# A nanobody against a bacterial Rrf2 family regulator

The target is a bacterial transcriptional regulator of the Rrf2 family, or possibly one domain of it. The site spans a helix near its N-terminus and a nearby helix-loop-helix stretch. All structures, outcomes and binding effects described here are computed rather than measured.

Target sequence: MFTKSCDYGILATFYIANNSNEKKYVGLKEIADATSIPPHFLSKVLSILVKNKILSSTKGLNGGFKLKRNATKINMLDIIKAIDGTDIFDNCLLGLKECSDENPCLIHDHYKIIKEDFINLLSKETLQVLIEHLKNRENKN

Starting binder, a 114-residue nanobody: QVQLQESGGGLVQAGGSLRLSCAASGSISRNPAMGWYRQAPGKQREFVAISDGEEIDYAGSVKGRFTISRDNAKNTVYLQMNSLEPEDTAVYYCNVAEPFKQYWGQGTQVTVSA

Here is the predicted structure of the unmutated complex.
């Protein structure tokens, strides 16, 4: 459904959210080692997330990445849009350019419902919610 | 539970070519990142090439001479090495990466004589 870059972005941003704070940036090597994202692809994805104001960065020996905004203000949809854009949400499932509410394809109305529900789910899954889910699973184990 | 088997190493004269293969078996994610690293005696392991199925990257020292490719149906990654030089002599390791996990092969020796 989403690109490998999008997968890397979600994994990396989650790691950063869980391991950085006001005073601490998380470096590229630490992120790559922990997530097993290939460093060369990770650096490209992190640059995109900084450009889209999801992450902030500082250069230098002690540089790295942290969230640009509070974890309650960053959701899965924000990350996906930053990396993959909106085409998956705007396109017809069958690839028909003329497909619209006014000129629906065979499955337009049913697909629209599923797509809207999916977008709503992604909007509710903030980084804060995901961190809380992780903590709850660790307590059960 | 992931097993990696490299093959294709050997001895070759400078200017020659070799093709390395690495087959992955076991329970791995769909379309993991697959690549090659190498380690010469007395040196740290260094990056050679990687493919995640959508993008490919190479170390500067091998760009233009080496080509990575993959057969996703066989979970196999290849490294075509052309215009080999003595400094390419190393043990070459296959690497498979999935979220939070990496797997390494046992390595295959490549030796390039003058």
């Amino acid at each position: 459904m989403f690109t490998k870059s999008c997968d890397y972005g979600i994994l990396a941003t989650f790691y950063i959210a869980n391991n950085s704070n006001e005073k601490k940036y998380v470096g590229l090597k630490e992120i790559a080692d922990a997530t097993s994202i290939p460093p060369h692809f990770l650096s490209k994805v992190l640059s995109i997330l900084v450009k889209n104001k999801i992450l902030s960065s500082t250069k230098g020996l002690n540089g790295g990445f942290k969230l640009k905004r509070n974890a309650t203000k960053i959701n899965m949809l924000d990350i996906i849009k930053a990396i993959d854009g909106t085409d998956i949400f705007d396109n017809c499932l069958l690839g028909l350019k003329e497909c619209s509410d006014e000129n629906p394809c065979l499955i337009h109305d049913h697909y629209k419902i599923i797509k809207e529900d999916f977008i709503n789910l992604l909007s509710k899954e903030t980084l804060q919610v995901l961190i809380e889910h992780l903590k709850n699973r660790e307590n059960k184990n | 539970q992931v097993q990696l088997q490299e093959s294709g190493g050997g001895l070759v004269q400078a200017g020659g070519s070799l093709r390395l293969s690495c087959a992955a078996s076991g329970s791995i994610s769909r379309n993991p990142a697959m690549g090659w690293y190498r380690q010469a005696p007395g040196k740290q392991r260094e990056f050679v090439a990687i493919s995640d199925g959508e993008e490919i990257d190479y170390a500067g020292s091998v760009k233009g001479r080496f080509t990575i490719s993959r057969d996703n149906a066989k979970n196999t990654v290849y490294l075509q090495m052309n215009s080999l030089e003595p400094e390419d002599t190393a043990v070459y390791y296959c690497n498979v990466a999935e979220p939070f996990k990496q797997y390494w092969g046992q390595g295959t020796q490549v030796t390039v004589s003058a």

Residues are numbered sequentially along each chain, not by an antibody scheme. At the start, the binder's CDR1 meets target Lys4 and Pro38, CDR2 gathers around Lys4, Tyr8 and Phe41, and CDR3 lies along Leu11 and Ala34 to Ser36. Each round mutates the running best, initially the starting binder.

## Round 1: Glu98Asp

Glu98Asp likely disfavors complex formation, and strongly. In CDR3, Glu98 only grazes target Thr35 and Ser36, yet with aspartate the binder has no reliable placement. Such light contacts do not explain the loss, though holding the charge closer to the backbone may disturb the loop.

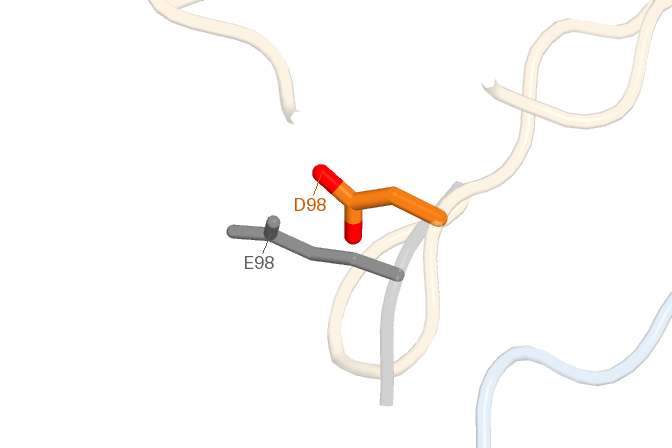
Glu98Asp, with the old side chain gray and the new one orange; target residues, blue in these close-ups, are too distant to appear here. Each close-up shows one of several predicted models, with close polar atoms joined by dashes; the discussion ignores those that don't recur across predictions.

## Round 2: Asp52Val/Phe100His

Asp52Val/Phe100His appears to compromise predicted binding severely. Asp52 in CDR2 sits against target Lys4, Tyr8 and Phe41 and hydrogen bonds to Tyr8. Phe100 in CDR3 covers target Leu11, Ala34 and Thr35. Valine cannot make a side-chain hydrogen bond and histidine is more polar than phenylalanine, so either could be responsible. No dependable complex emerges, and the pair is dropped.

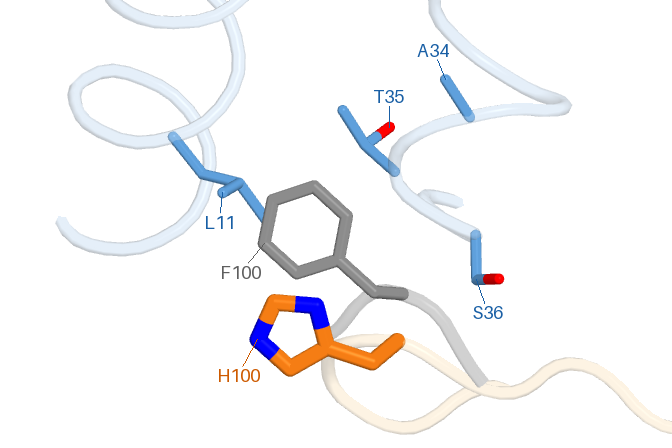
Phe100His beside target Leu11, Ala34, Thr35 and Ser36.

## Round 3: Asp52Asn

Asp52Asn yields what is likely a better binder than the running best. Asn52 stays against target Lys4 and Phe41 but loses Tyr8 in this model, while binder Glu55 gains a hydrogen bond to target Ser5. A neutral, polar amide may be easier to bury beside aromatic rings than a carboxylate. The mutation is carried forward.

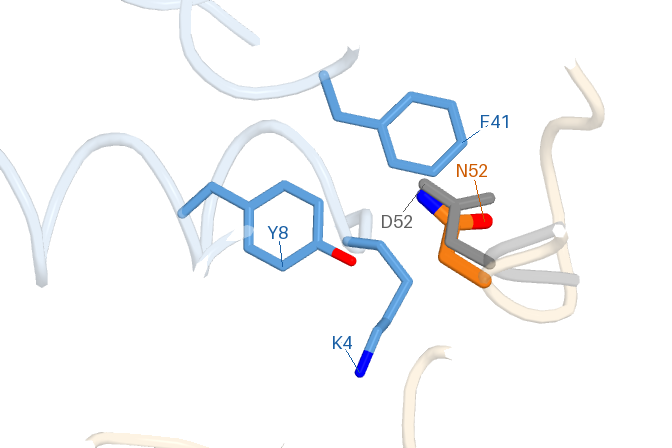
Asp52Asn among target Lys4, Tyr8 and Phe41.

## Round 4: Pro99Ile/Phe100Gly

With Pro99Ile/Phe100Gly, the binder's predicted hold on the target loosens greatly. Ile99 touches target Leu11 as proline does, and Gly100 keeps the main-chain hydrogen bond with target Thr35, but the ring's contacts with Leu11, Ala34 and Thr35 vanish. Lost nonpolar surface and a more flexible CDR3 are both plausible causes, and this round cannot separate the mutations.

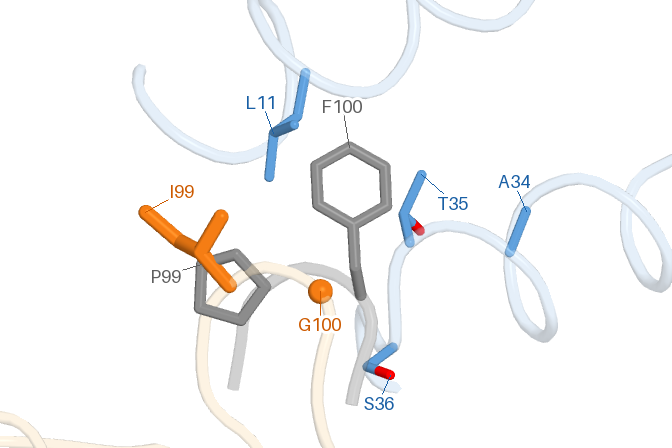
Pro99Ile/Phe100Gly near target Leu11, Ala34, Thr35 and Ser36.

## Round 5: Asp57Ala

Asp57Ala may make the binder more potent than the running best, by prediction. In CDR2, Asp57 only brushes target His40 and Phe41, whereas alanine settles against both. A methyl group probably suits these rings better than a charge that must shed water to approach them. Ala57 joins Asn52 in the running best.

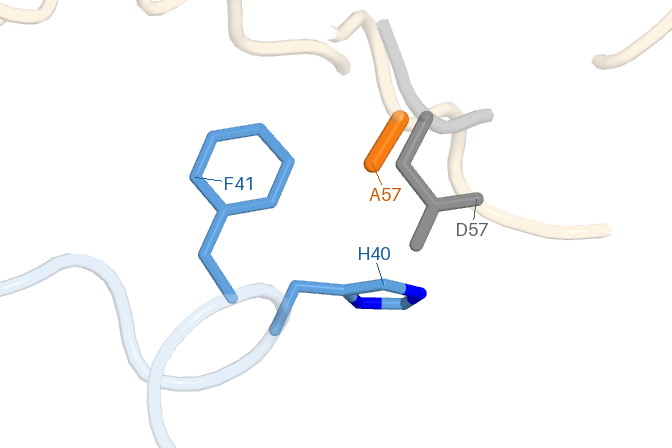
Asp57Ala against target His40 and Phe41.

## Round 6: Tyr58His

For the Tyr58His variant, the predicted affinity holds steady. Neither ring makes lasting contact with the target from this CDR2 position, which probably explains the indifference. Tyr58 stays.

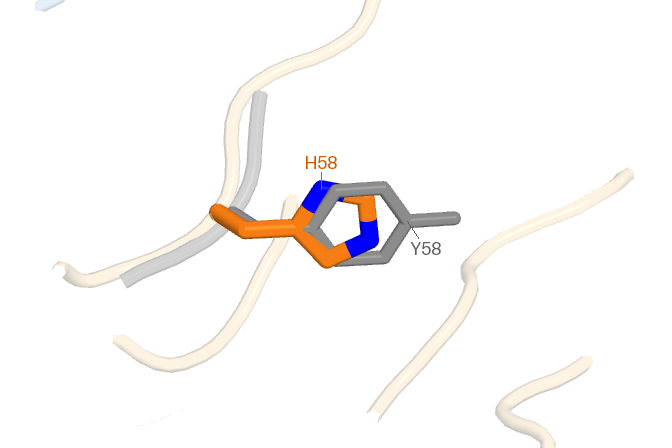
Tyr58His, with no target residue near enough to be drawn.

## Round 7: Ala33Asp

Ala33Asp likely leaves complex formation about the same. Ala33 in CDR1 rests on target Pro38. Aspartate keeps that contact, forms a salt bridge with target Lys4, and both touches and hydrogen bonds to Tyr8. The cost of stripping water from the carboxylate may cancel what these additions offer. Ala33 is retained.

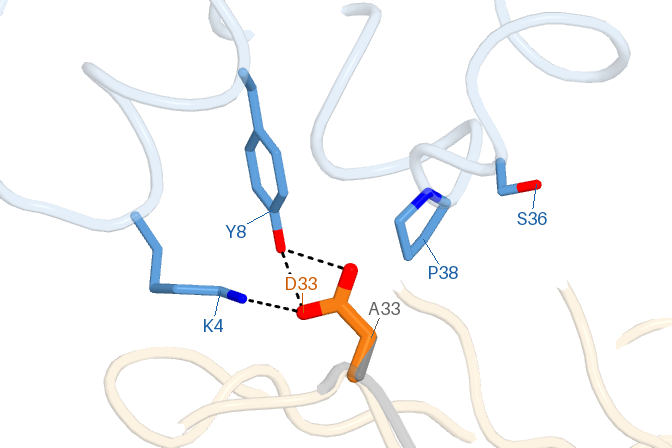
Ala33Asp with target Lys4, Tyr8, Ser36 and Pro38.

## Round 8: Asn31Ser

Asn31Ser appears to be neutral for predicted binding. This CDR1 residue hydrogen bonds to target Lys4 through its backbone, which serine supplies equally well. Asn31 remains.

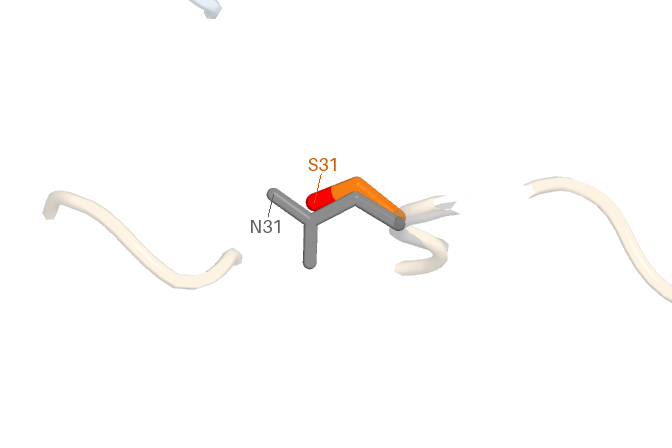
Asn31Ser, with no target residue within drawing distance.

## Round 9: Asn52Met/Phe100Tyr

Asn52Met/Phe100Tyr gives what is likely a far poorer binder than the running best. In the current model, Asn52 touches target Lys4 and Phe41 and does hydrogen bond to Tyr8, while Phe100 lies on Leu11 and Thr35. The double mutant cannot be placed with confidence. Methionine is longer and lacks the amide, and tyrosine adds a hydroxyl that needs room and a partner, so either could be at fault.

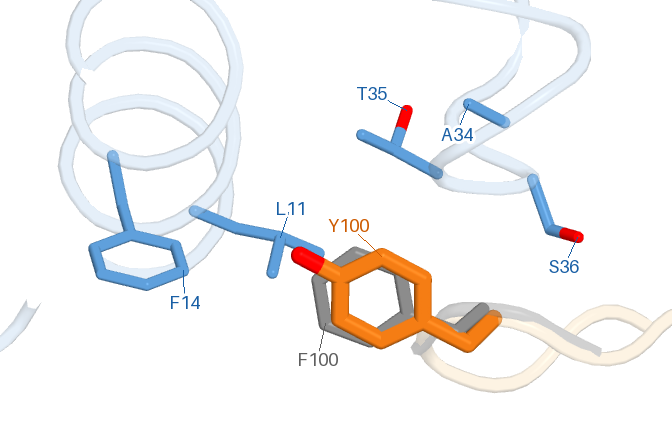
Phe100Tyr near target Leu11, Phe14, Ala34, Thr35 and Ser36.

## Round 10: Asn52Ala

With Asn52Ala, the modelled hold on the target loosens. Alanine touches target Lys4, Tyr8 and Phe41 but gives up the hydrogen bond to Tyr8. Binder Glu54 also loses its contacts with target Thr3 and Lys4, including a hydrogen bond to the Lys4 backbone. Lack of charge is thus not enough at position 52, where a polar group may help position the CDR2 turn. Asn52 stays.

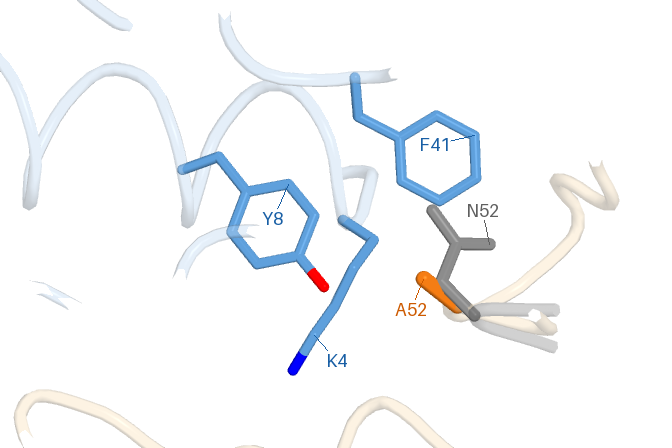
Asn52Ala among target Lys4, Tyr8 and Phe41.

## Round 11: Glu54Pro

Glu54Pro is predicted to render the binder less potent than the running best. Glu54 lies against target Thr3 and Lys4 and hydrogen bonds to the Lys4 backbone, at the start of a helix, where exposed amides welcome an acidic partner. Proline makes no persistent contact and may also bend the turn. As in round 10, the setback accompanies loss of the Glu54 contacts, and glutamate is kept.

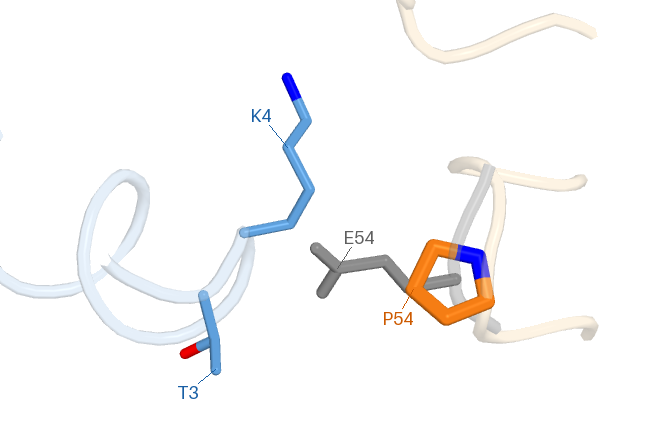
Glu54Pro beside target Thr3 and Lys4.

## Round 12: Pro32Leu/Glu98Val

For the Pro32Leu/Glu98Val variant, the predicted affinity improves. Pro32 in CDR1 has no stable contact, but leucine reaches target Tyr8, Leu11, Ser36 and Ile37, and its backbone hydrogen bonds to Tyr8. In CDR3, Val98 replaces a glancing contact with a backbone hydrogen bond to target Ser36. Elsewhere, binder Arg30 gains a salt bridge with target Asp7, and binder Ile50 meets target His40.

Leucine plausibly fills a largely nonpolar patch, while valine may favor an extended strand beside Ser36. Neither is tested alone, so they share the credit, and both are carried forward.

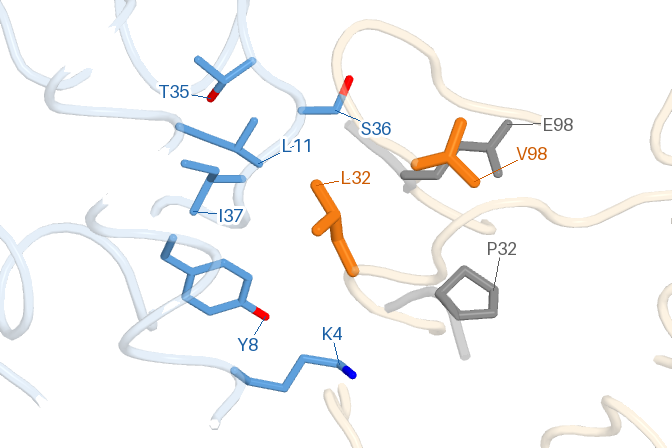
Pro32Leu/Glu98Val with target Lys4, Tyr8, Leu11, Thr35, Ser36 and Ile37.

## Round 13: Lys101Arg

Lys101Arg likely leaves complex formation essentially unaffected. Both residues use their backbone to hydrogen bond from CDR3 to target Ser36, and both are long and positive, so little changes. Lys101 stays.

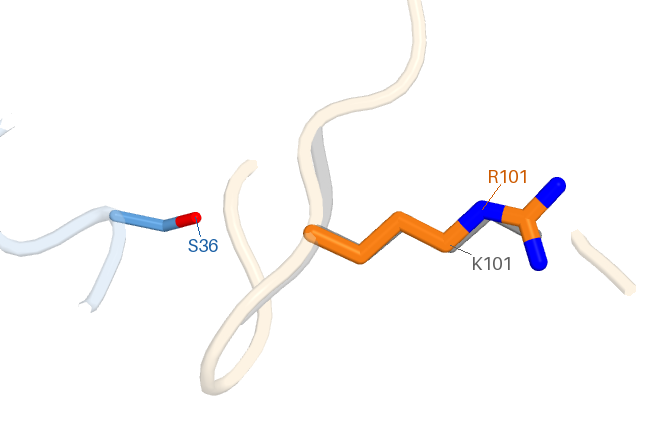
Lys101Arg next to target Ser36.

## Round 14: Pro99Phe

Pro99Phe appears to compromise predicted binding heavily. Phenylalanine touches target Leu11 just as proline does, so the contacts do not account for the drop. Proline may fix the shape of the CDR3 tip, a reading also consistent with the Ile99 variant in round 4. It is retained.

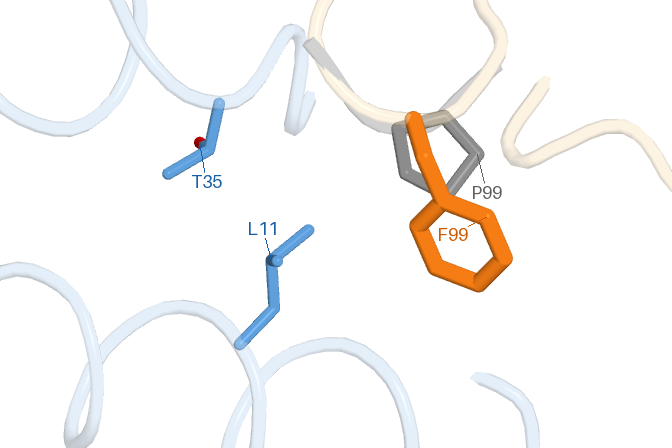
Pro99Phe near target Leu11 and Thr35.

## Round 15: Phe100Gly

Phe100Gly on its own makes what is likely a much poorer binder than the running best. The main-chain hydrogen bond with target Thr35 survives, but side-chain contact with Leu11 and Thr35 disappears. Binder Leu32 and Val98 also lose their links to target Ser36, and binder Ile50 leaves target His40. The ring seems to brace the wider interface, and its removal could be enough to explain round 4. Phe100 stays.

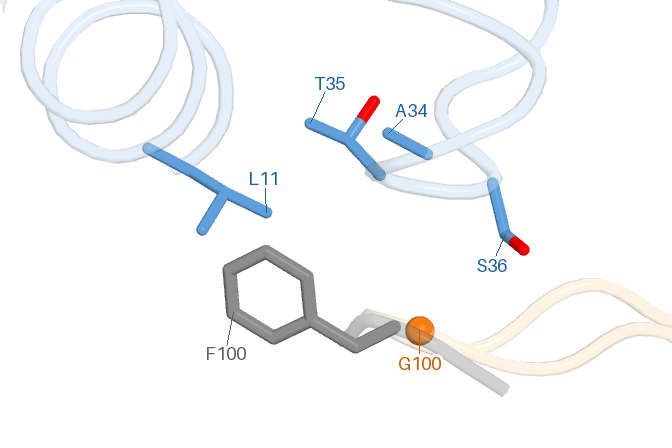
Phe100Gly beside target Leu11, Ala34, Thr35 and Ser36.

## Round 16: Gln102Pro

With Gln102Pro, the predicted hold on the target loosens sharply. Gln102 in CDR3 only skims target Ser36, but the proline variant finds no trustworthy binding position. Proline removes a backbone NH and restricts the chain, which may distort the neighboring residues that hydrogen bond to Thr35 and Ser36. Gln102 is kept.

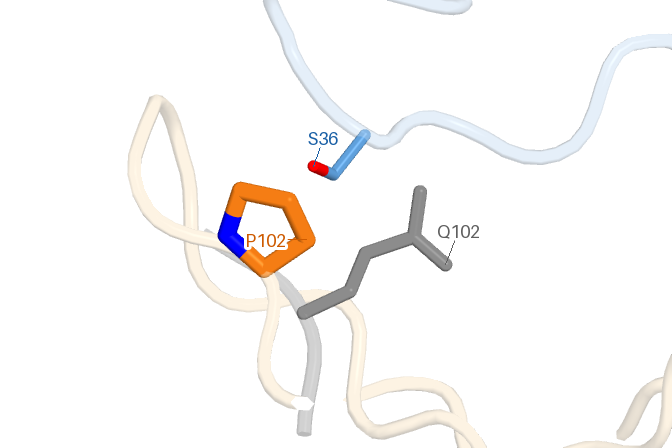
Gln102Pro next to target Ser36.

## What the target wants

The overall best design is the one from round 12, carrying Pro32Leu/Asp52Asn/Asp57Ala/Glu98Val. It is predicted to bind far better than the start, with moderate confidence in the modelled interface.

Final sequence: QVQLQESGGGLVQAGGSLRLSCAASGSISRNLAMGWYRQAPGKQREFVAISNGEEIAYAGSVKGRFTISRDNAKNTVYLQMNSLEPEDTAVYYCNVAVPFKQYWGQGTQVTVSA

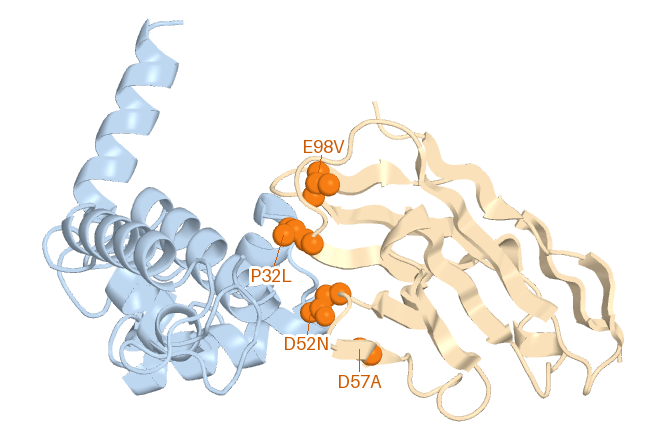
The whole final complex, with the target pale blue, the binder pale orange and the side chains that differ from the start as orange spheres.

The predictions favor nonpolar cover around target Leu11, supplied by binder Pro99 and Phe100 along with Leu32, whose benefit is seen only together with Val98. Target Thr35 and Ser36 take backbone hydrogen bonds from binder positions 98, 100 and 101, so the shape of CDR3 probably matters as much as its side chains.

Over target Pro38, His40 and Phe41, the favored surface is also nonpolar, with a small, uncharged Ala57 joining binder Ala33, Phe47 and Ile50. Near target Lys4 and Tyr8, the predictions prefer a compact, neutral, polar residue at 52, with Glu54 meeting the Lys4 backbone. Salt bridges from binder Arg30 to target Asp7 and from binder Glu55 to target Lys44 complete the model, though neither is tested directly.

Binder positions 31, 33, 58 and 101 tolerate the substitutions tried, without predicted gain. The predictions argue against alanine at 52, proline at 54 or 102, aspartate at 98, phenylalanine at 99 and glycine at 100. Valine or methionine at 52, isoleucine at 99, and histidine or tyrosine at 100 fare badly only in pairs, so they remain suspect but individually unresolved.